Substitutions in a minibinder against a putative acetyltransferase

The target is a putative acetyltransferase from Alphaproteobacteria.

Target sequence: MNPKLVVERARADEAPIIANLMQLYFHDFSALWFDREAEGELGPDGRYADYPCLDAYWREPERTPWLFRIKGLPVGFALVNDHAHSPTPVDRAVAEFFVVRKHRRKGVGEAAAHALFASAWGVWEAAVVRRNTGALAFWRRAVARYPGVRDIVEEDRRDAQWDGAVLRFRVG

Starting binder, the first template: MSDRRKRRELLELLDEVAYKYSGPKYVFIYKELKEALDAGDFERFGRIFKKYYPKYFEEAKEILES

In silico complex, binder last:
Amino acid sequence: MNPKLVVERARADEAPIIANLMQLYFHDFSALWFDREAEGELGPDGRYADYPCLDAYWREPERTPWLFRIKGLPVGFALVNDHAHSPTPVDRAVAEFFVVRKHRRKGVGEAAAHALFASAWGVWEAAVVRRNTGALAFWRRAVARYPGVRDIVEEDRRDAQWDGAVLRFRVG
Amino acid sequence: MSDRRKRRELLELLDEVAYKYSGPKYVFIYKELKEALDAGDFERFGRIFKKYYPKYFEEAKEILES
């Protein structure tokens, strides 16, 4: 049976599901820490820090929270907003994006990304930290393969706010 | 201004700015800044804030020096 990916806006009562997936996401990302002052420790409860202002994703229209499911079970999440690392405004940015390891490399991530792009027309950004070469390869492919994508620009940023690639592109 | 009012205003600024940055790195930077405010360590707050939120440091500086 071929699994069927479902990408939907997360309801407010689903915030705990995203918070749990966030812990897996932080652990994956922890291999990429660069700065001892910013390096996270687990708290006394054995958890990484909570995502600040997560609840704003259910109050502010420019912030949209997403869950990815296969056969009714969560396999990932995304947070989309309108804040960019580039110096010019964007309409949307992929702020956080995560697919559980079991479901990687089978097109789930790309299908989820395309569903996000389909949700809003305009200028989009995906920014990738320098050490995350796998994510950069993923975003390059996902963006290039999105039907009707235009004006793809990739910048190499090396400043205090972002060290890595910033992909900017137009949808719709 | 009192240290309590200064802490409150810096936390309000931090919460306003934090949503503009993404990725787990900035989650941990937020935690460190919050801990500095909770401890009343405004020098440490200013140093970290200037490093990671330089675009907004003049606003923080005005509060720090008030």

None of these binders has been made or tested, and all structures and binding effects are predictions.

The first design carries Y19H, and computed binding stays about level. In binder helix 1, histidine rests against the target's R63 much as tyrosine does, and its backbone gains a hydrogen bond to the target's H83. Either ring seems able to serve here, and the template keeps Y19.

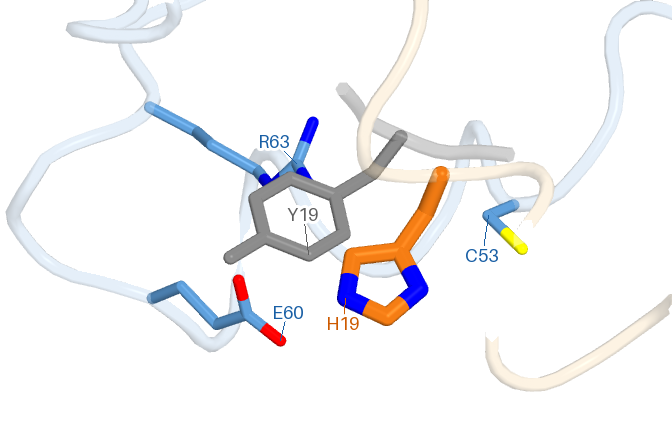
Y19H beside target C53, E60 and R63, with the old side chain gray, the new one orange and target residues blue. Throughout, dashed lines are the polar contacts of just the one model drawn; some don't hold up in repeat predictions, and the text doesn't count them.

Y52K also leaves the prediction essentially unchanged. Tyrosine in binder helix 3 only grazes the target's Q161, whereas lysine forms a salt bridge with the target's E39. An exposed charge pair may earn little because it replaces good interactions with water. The template stands.

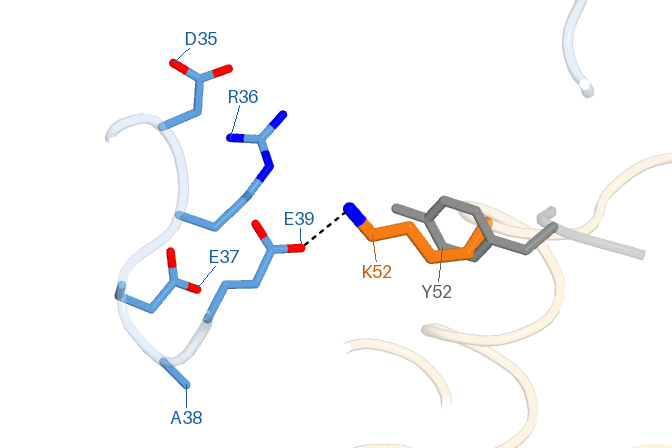
Y52K near target residues D35 to E39.

With K20Y+Y30H+Y53F, the modelled interaction gets stronger. Y20 still lies against the target's H83, though without lysine's backbone hydrogen bond. H30 in helix 2 keeps the contact with the target's P52, and loop position 53 has no lasting target contact before or after. Elsewhere, binder F28, I29 and E32 gain contacts with target S30, W33 and A38, respectively. Helix 2 may be seated better, but no single substitution can take the credit. This design becomes the template.

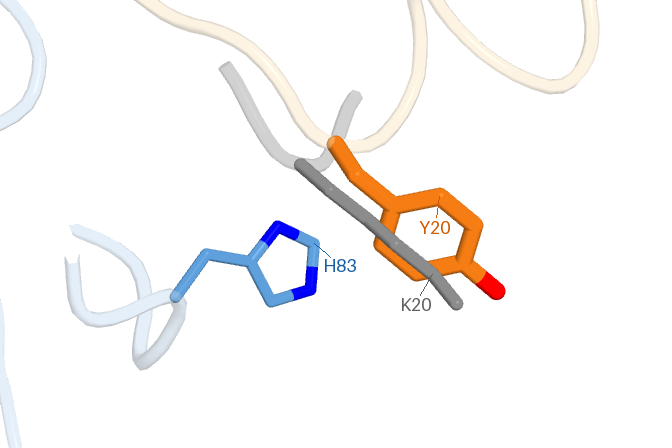
K20Y next to target H83.

E32A comes out ahead in the prediction. Glutamate in binder helix 2 lies against the target's E37 and A38, while alanine touches only A38. Binder R44 gains a hydrogen bond to the backbone of target E37, although binder Y19 loses one to target R63. Removing a negative charge beside an acidic target loop plausibly relieves repulsion, and alanine suits a helix. The template now includes A32.

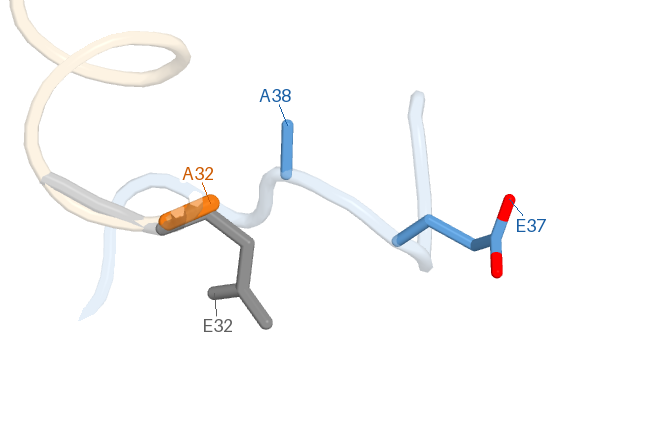
E32A beside target E37 and A38.

Computed binding goes down with K25F+A32G+K55M. F25 in helix 2 adds target L32 and V129 to lysine's contacts with target F29 and W33, and M55 in helix 4 settles against the target's Q161. G32, however, only skims the target's A38 to G40, and binder Y21 and S22 lose hydrogen bonds to target Q161 and N81. Glycine may loosen the helix, though its effect is not isolated. Despite the added hydrophobic contact, the template stays.

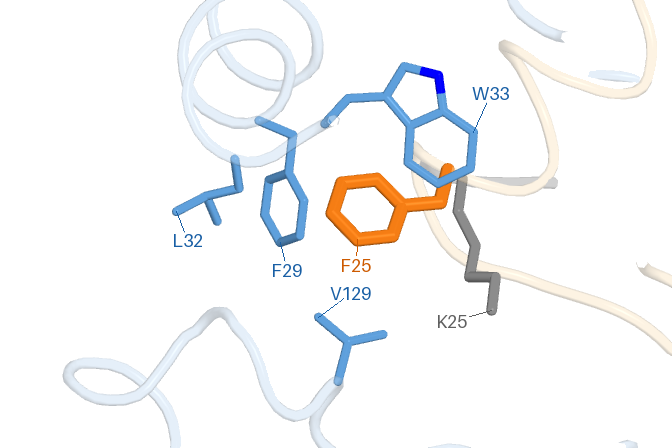
K25F among target F29, L32, W33 and V129.

D15V is strongly disfavored by the calculation. Aspartate in binder helix 1 hardly reaches the target's C53, yet with valine the complex can no longer be modelled with confidence. The contacts do not explain this, and the substitution is dropped.

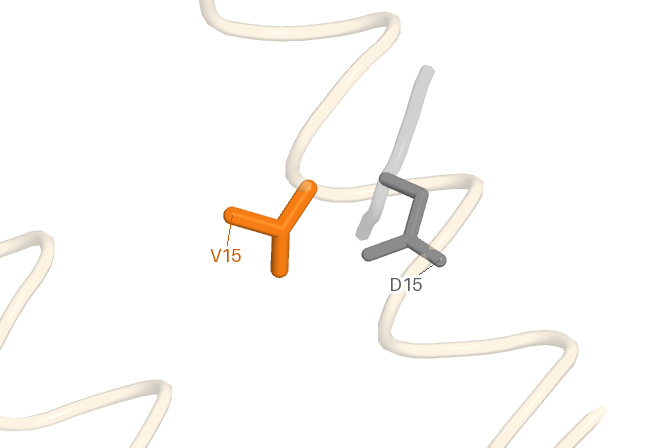
D15V, with no target residue close enough to draw.

I29Y makes the modelled interaction weaker. Isoleucine in binder helix 2 leans on the target's W33. Tyrosine keeps that contact and reaches the target's A38, but binder Y52, which meets W33 in this template, loses it. The larger ring may crowd its neighbor out, and the template retains I29.

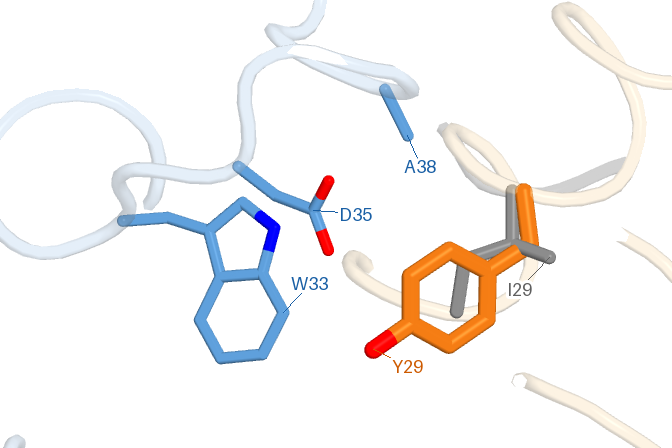
I29Y near target W33, D35 and A38.

Computed binding falls sharply with R47E. Arginine in binder helix 3 lies along the target's E37 and forms a salt bridge with it, while glutamate finds no lasting partner. Binder Y21 and S22 also lose their hydrogen bonds to the target. Reversing the charge probably turns attraction to the acidic loop into repulsion, so R47 stays.

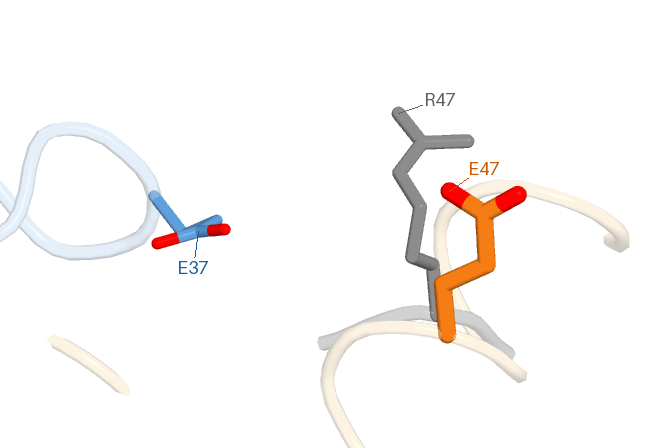
R47E opposite target E37.

F28Y+K31I+Y52F comes out far behind in the prediction. In helix 2, binder F28 nestles among target F26, F29, S30, W33, G40 and Y48. Tyrosine reaches E39 but loses F26, G40 and Y48, perhaps because its hydroxyl fits this largely aromatic pocket poorly. I31 trades lysine's contact with target A49 and hydrogen bond to the target E41 backbone for contacts with target F26 and Y48. F52 lacks the hydroxyl that bonds to the target's D35. Any of these could contribute, and none is kept.

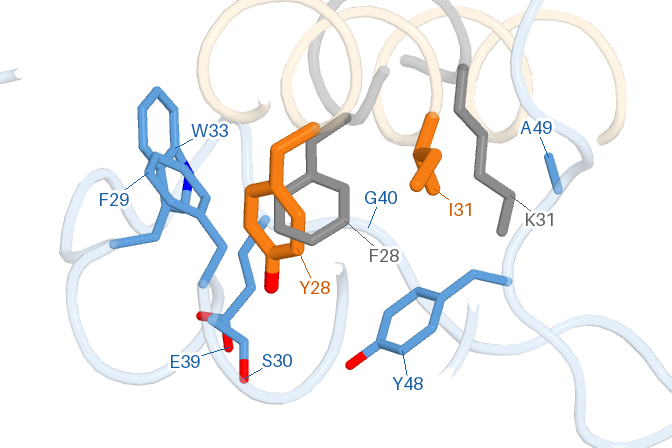
F28Y and K31I with target F29, S30, W33, E39, G40, Y48 and A49.

P54R makes little difference to computed binding. Proline in binder helix 4 sits against the target's A160, which arginine merely brushes. That contact appears to matter little, and the template keeps proline.

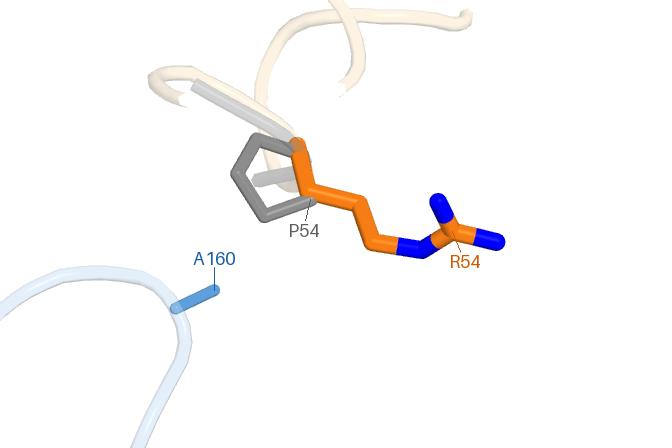
P54R beside target A160.

The calculation has no clear preference about Y20V. Valine in helix 1 meets the target's H83 just as tyrosine does, suggesting that the ring is not essential and may not account for the earlier gain with K20Y+Y30H+Y53F. Y20 remains in the template.

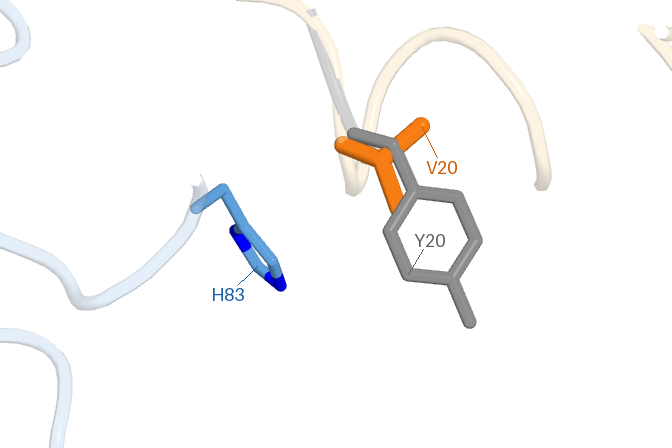
Y20V next to target H83.

The modelled interaction gets much weaker with Y26F+V27I+R44N. Without its hydroxyl, binder residue 26 loses the hydrogen bond to the target's Q161 backbone and only grazes target P52. I27 keeps valine's contacts with target F26, Y51 and P52 but loses A49. In helix 3, the shorter N44 cannot reach the target E37 backbone as arginine does. The lost hydrogen bonds are a plausible cause, although the effects cannot be separated. The template is unchanged.

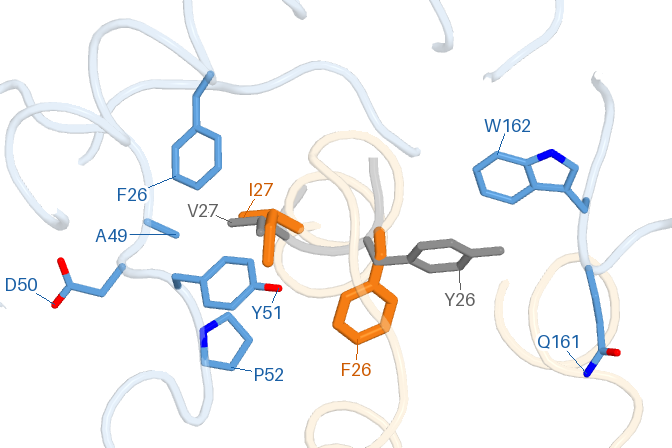
V27I and Y26F with target F26, A49 to P52, Q161 and W162.

F28M is disfavored by the calculation. Methionine touches most of the same target residues as phenylalanine, including F26, F29, W33 and Y48, and its backbone bonds to that of target G40. Binder V27 loses contact with target A49. A flexible chain probably fills this aromatic pocket less well than a flat, rigid ring, and F28 is retained.

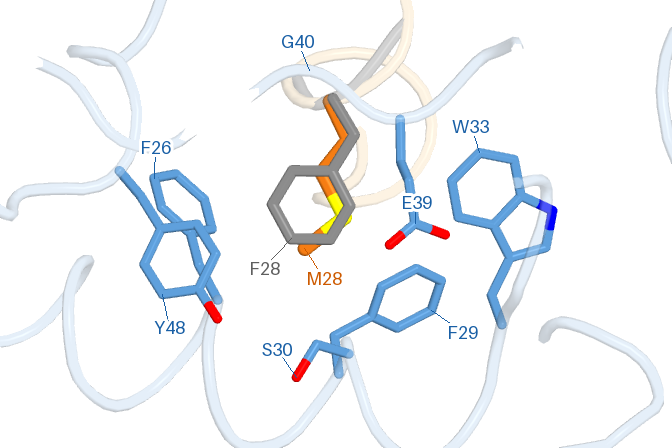
F28M among target F26, F29, S30, W33, E39, G40 and Y48.

With Y19Q+R44N+K51M, computed binding goes down steeply. In this template, Y19 lies against target C53, E60 and R63 and hydrogen bonds to E60. Glutamine bonds to target R63 and H83 but gives up the ring's packing. N44 again loses the target E37 backbone, and M51 in helix 3 exchanges a salt bridge with target D35 for a glancing contact with target A160. Removing positive charge opposite the acidic loop is a likely contributor, though untested alone here. The design is set aside.

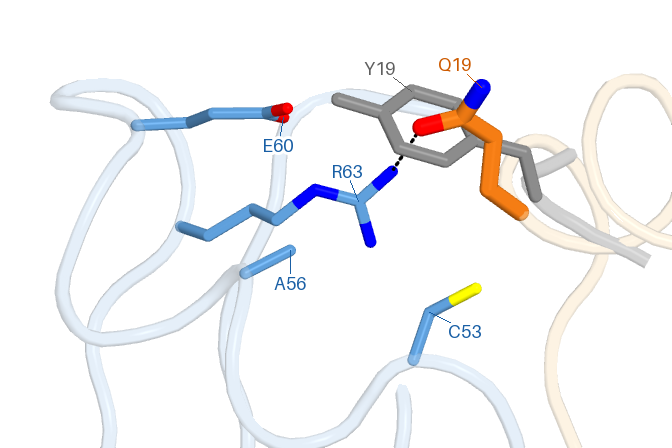
Y19Q near target C53, A56, E60 and R63.

Y21T+V27I+K55H falls well behind the template in the prediction. In the binder loop before helix 2, threonine loses tyrosine's hydrogen bond to the target's Q161. H55 bonds to Q161 instead, but binder Y26 lets go of that residue's backbone. I27 keeps only target F26, losing A49, Y51 and P52. Both designs with I27 fare badly, hinting at a tight space, but each has other substitutions. Nothing is carried forward.

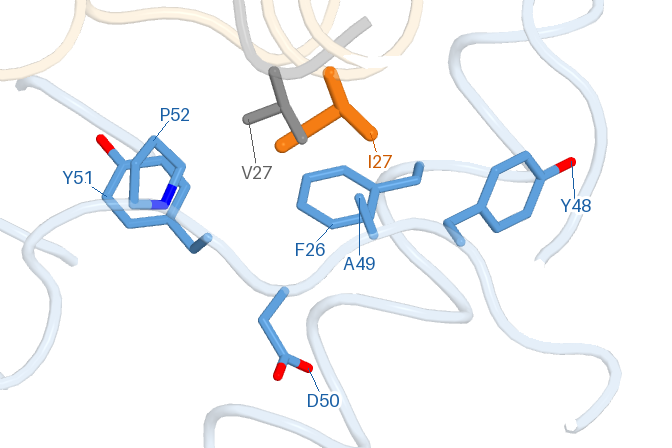
V27I with target F26 and Y48 to P52.

Computed binding goes up with I29A. Alanine gives up isoleucine's contact with the target's W33 and only brushes target A38. Binder K25 gains target V129 and W162, while binder F28 gains target E39 and loses W33. The K25 contacts also appear with I29Y, so they alone cannot explain the gain. Taken with that result, the outcome suggests that a small, helix-friendly residue relieves crowding. This design becomes the template.

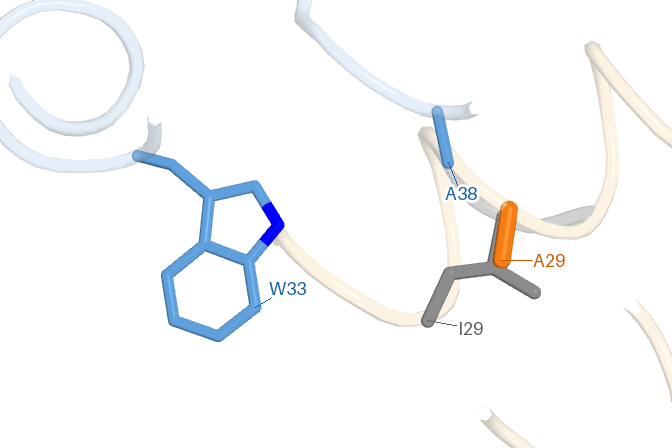
I29A beside target W33 and A38.

The best design overall is this template, K20Y+I29A+Y30H+E32A+Y53F relative to the start. It comes out far ahead of the starting binder in the prediction, and its interface is modelled with confidence.

Final sequence: MSDRRKRRELLELLDEVAYYYSGPKYVFAHKALKEALDAGDFERFGRIFKKYFPKYFEEAKEILES

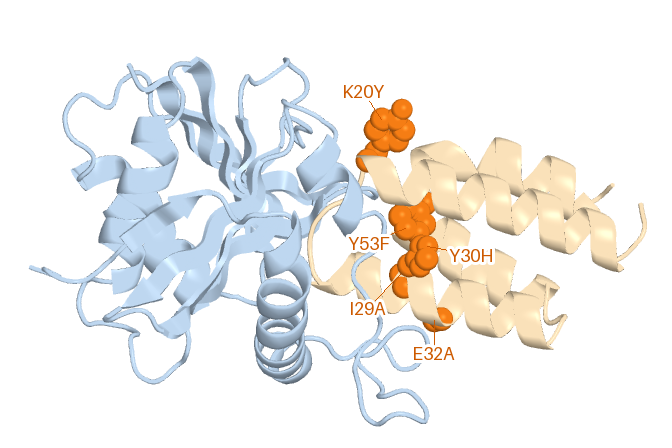
The whole final complex, with the target pale blue, the binder pale orange and side chains that differ from the start as orange spheres.

The predictions favor a binder that sets helix 2 against the target's aromatic surface. Binder P24 meets target Y25, F26 and F29, binder V27 meets target F26, Y51 and P52, and binder F28 fills the pocket lined by target F26, F29 and Y48. Phenylalanine is preferred at 28, and valine appears the safer choice at 27. At 29 and 32, near the target's A38, alanine is favored.

Around this core, the favored designs keep polar anchors, though their individual worth is mostly untested. Binder Y19 bonds to target E60, S22 to target N81, the G23 backbone to target E96, Y26 to the target Q161 backbone, and Y52 to target W33 and D35. The target's acidic loop calls for positive partners, most clearly binder R47 for E37 and probably K51 for D35. Binder positions 20 and 54 tolerate the changes tried. The predictions argue against negative charge facing that loop, bulk at 29, valine in place of D15, and giving up the hydrogen bonds around helix 2 for more hydrophobic side chains.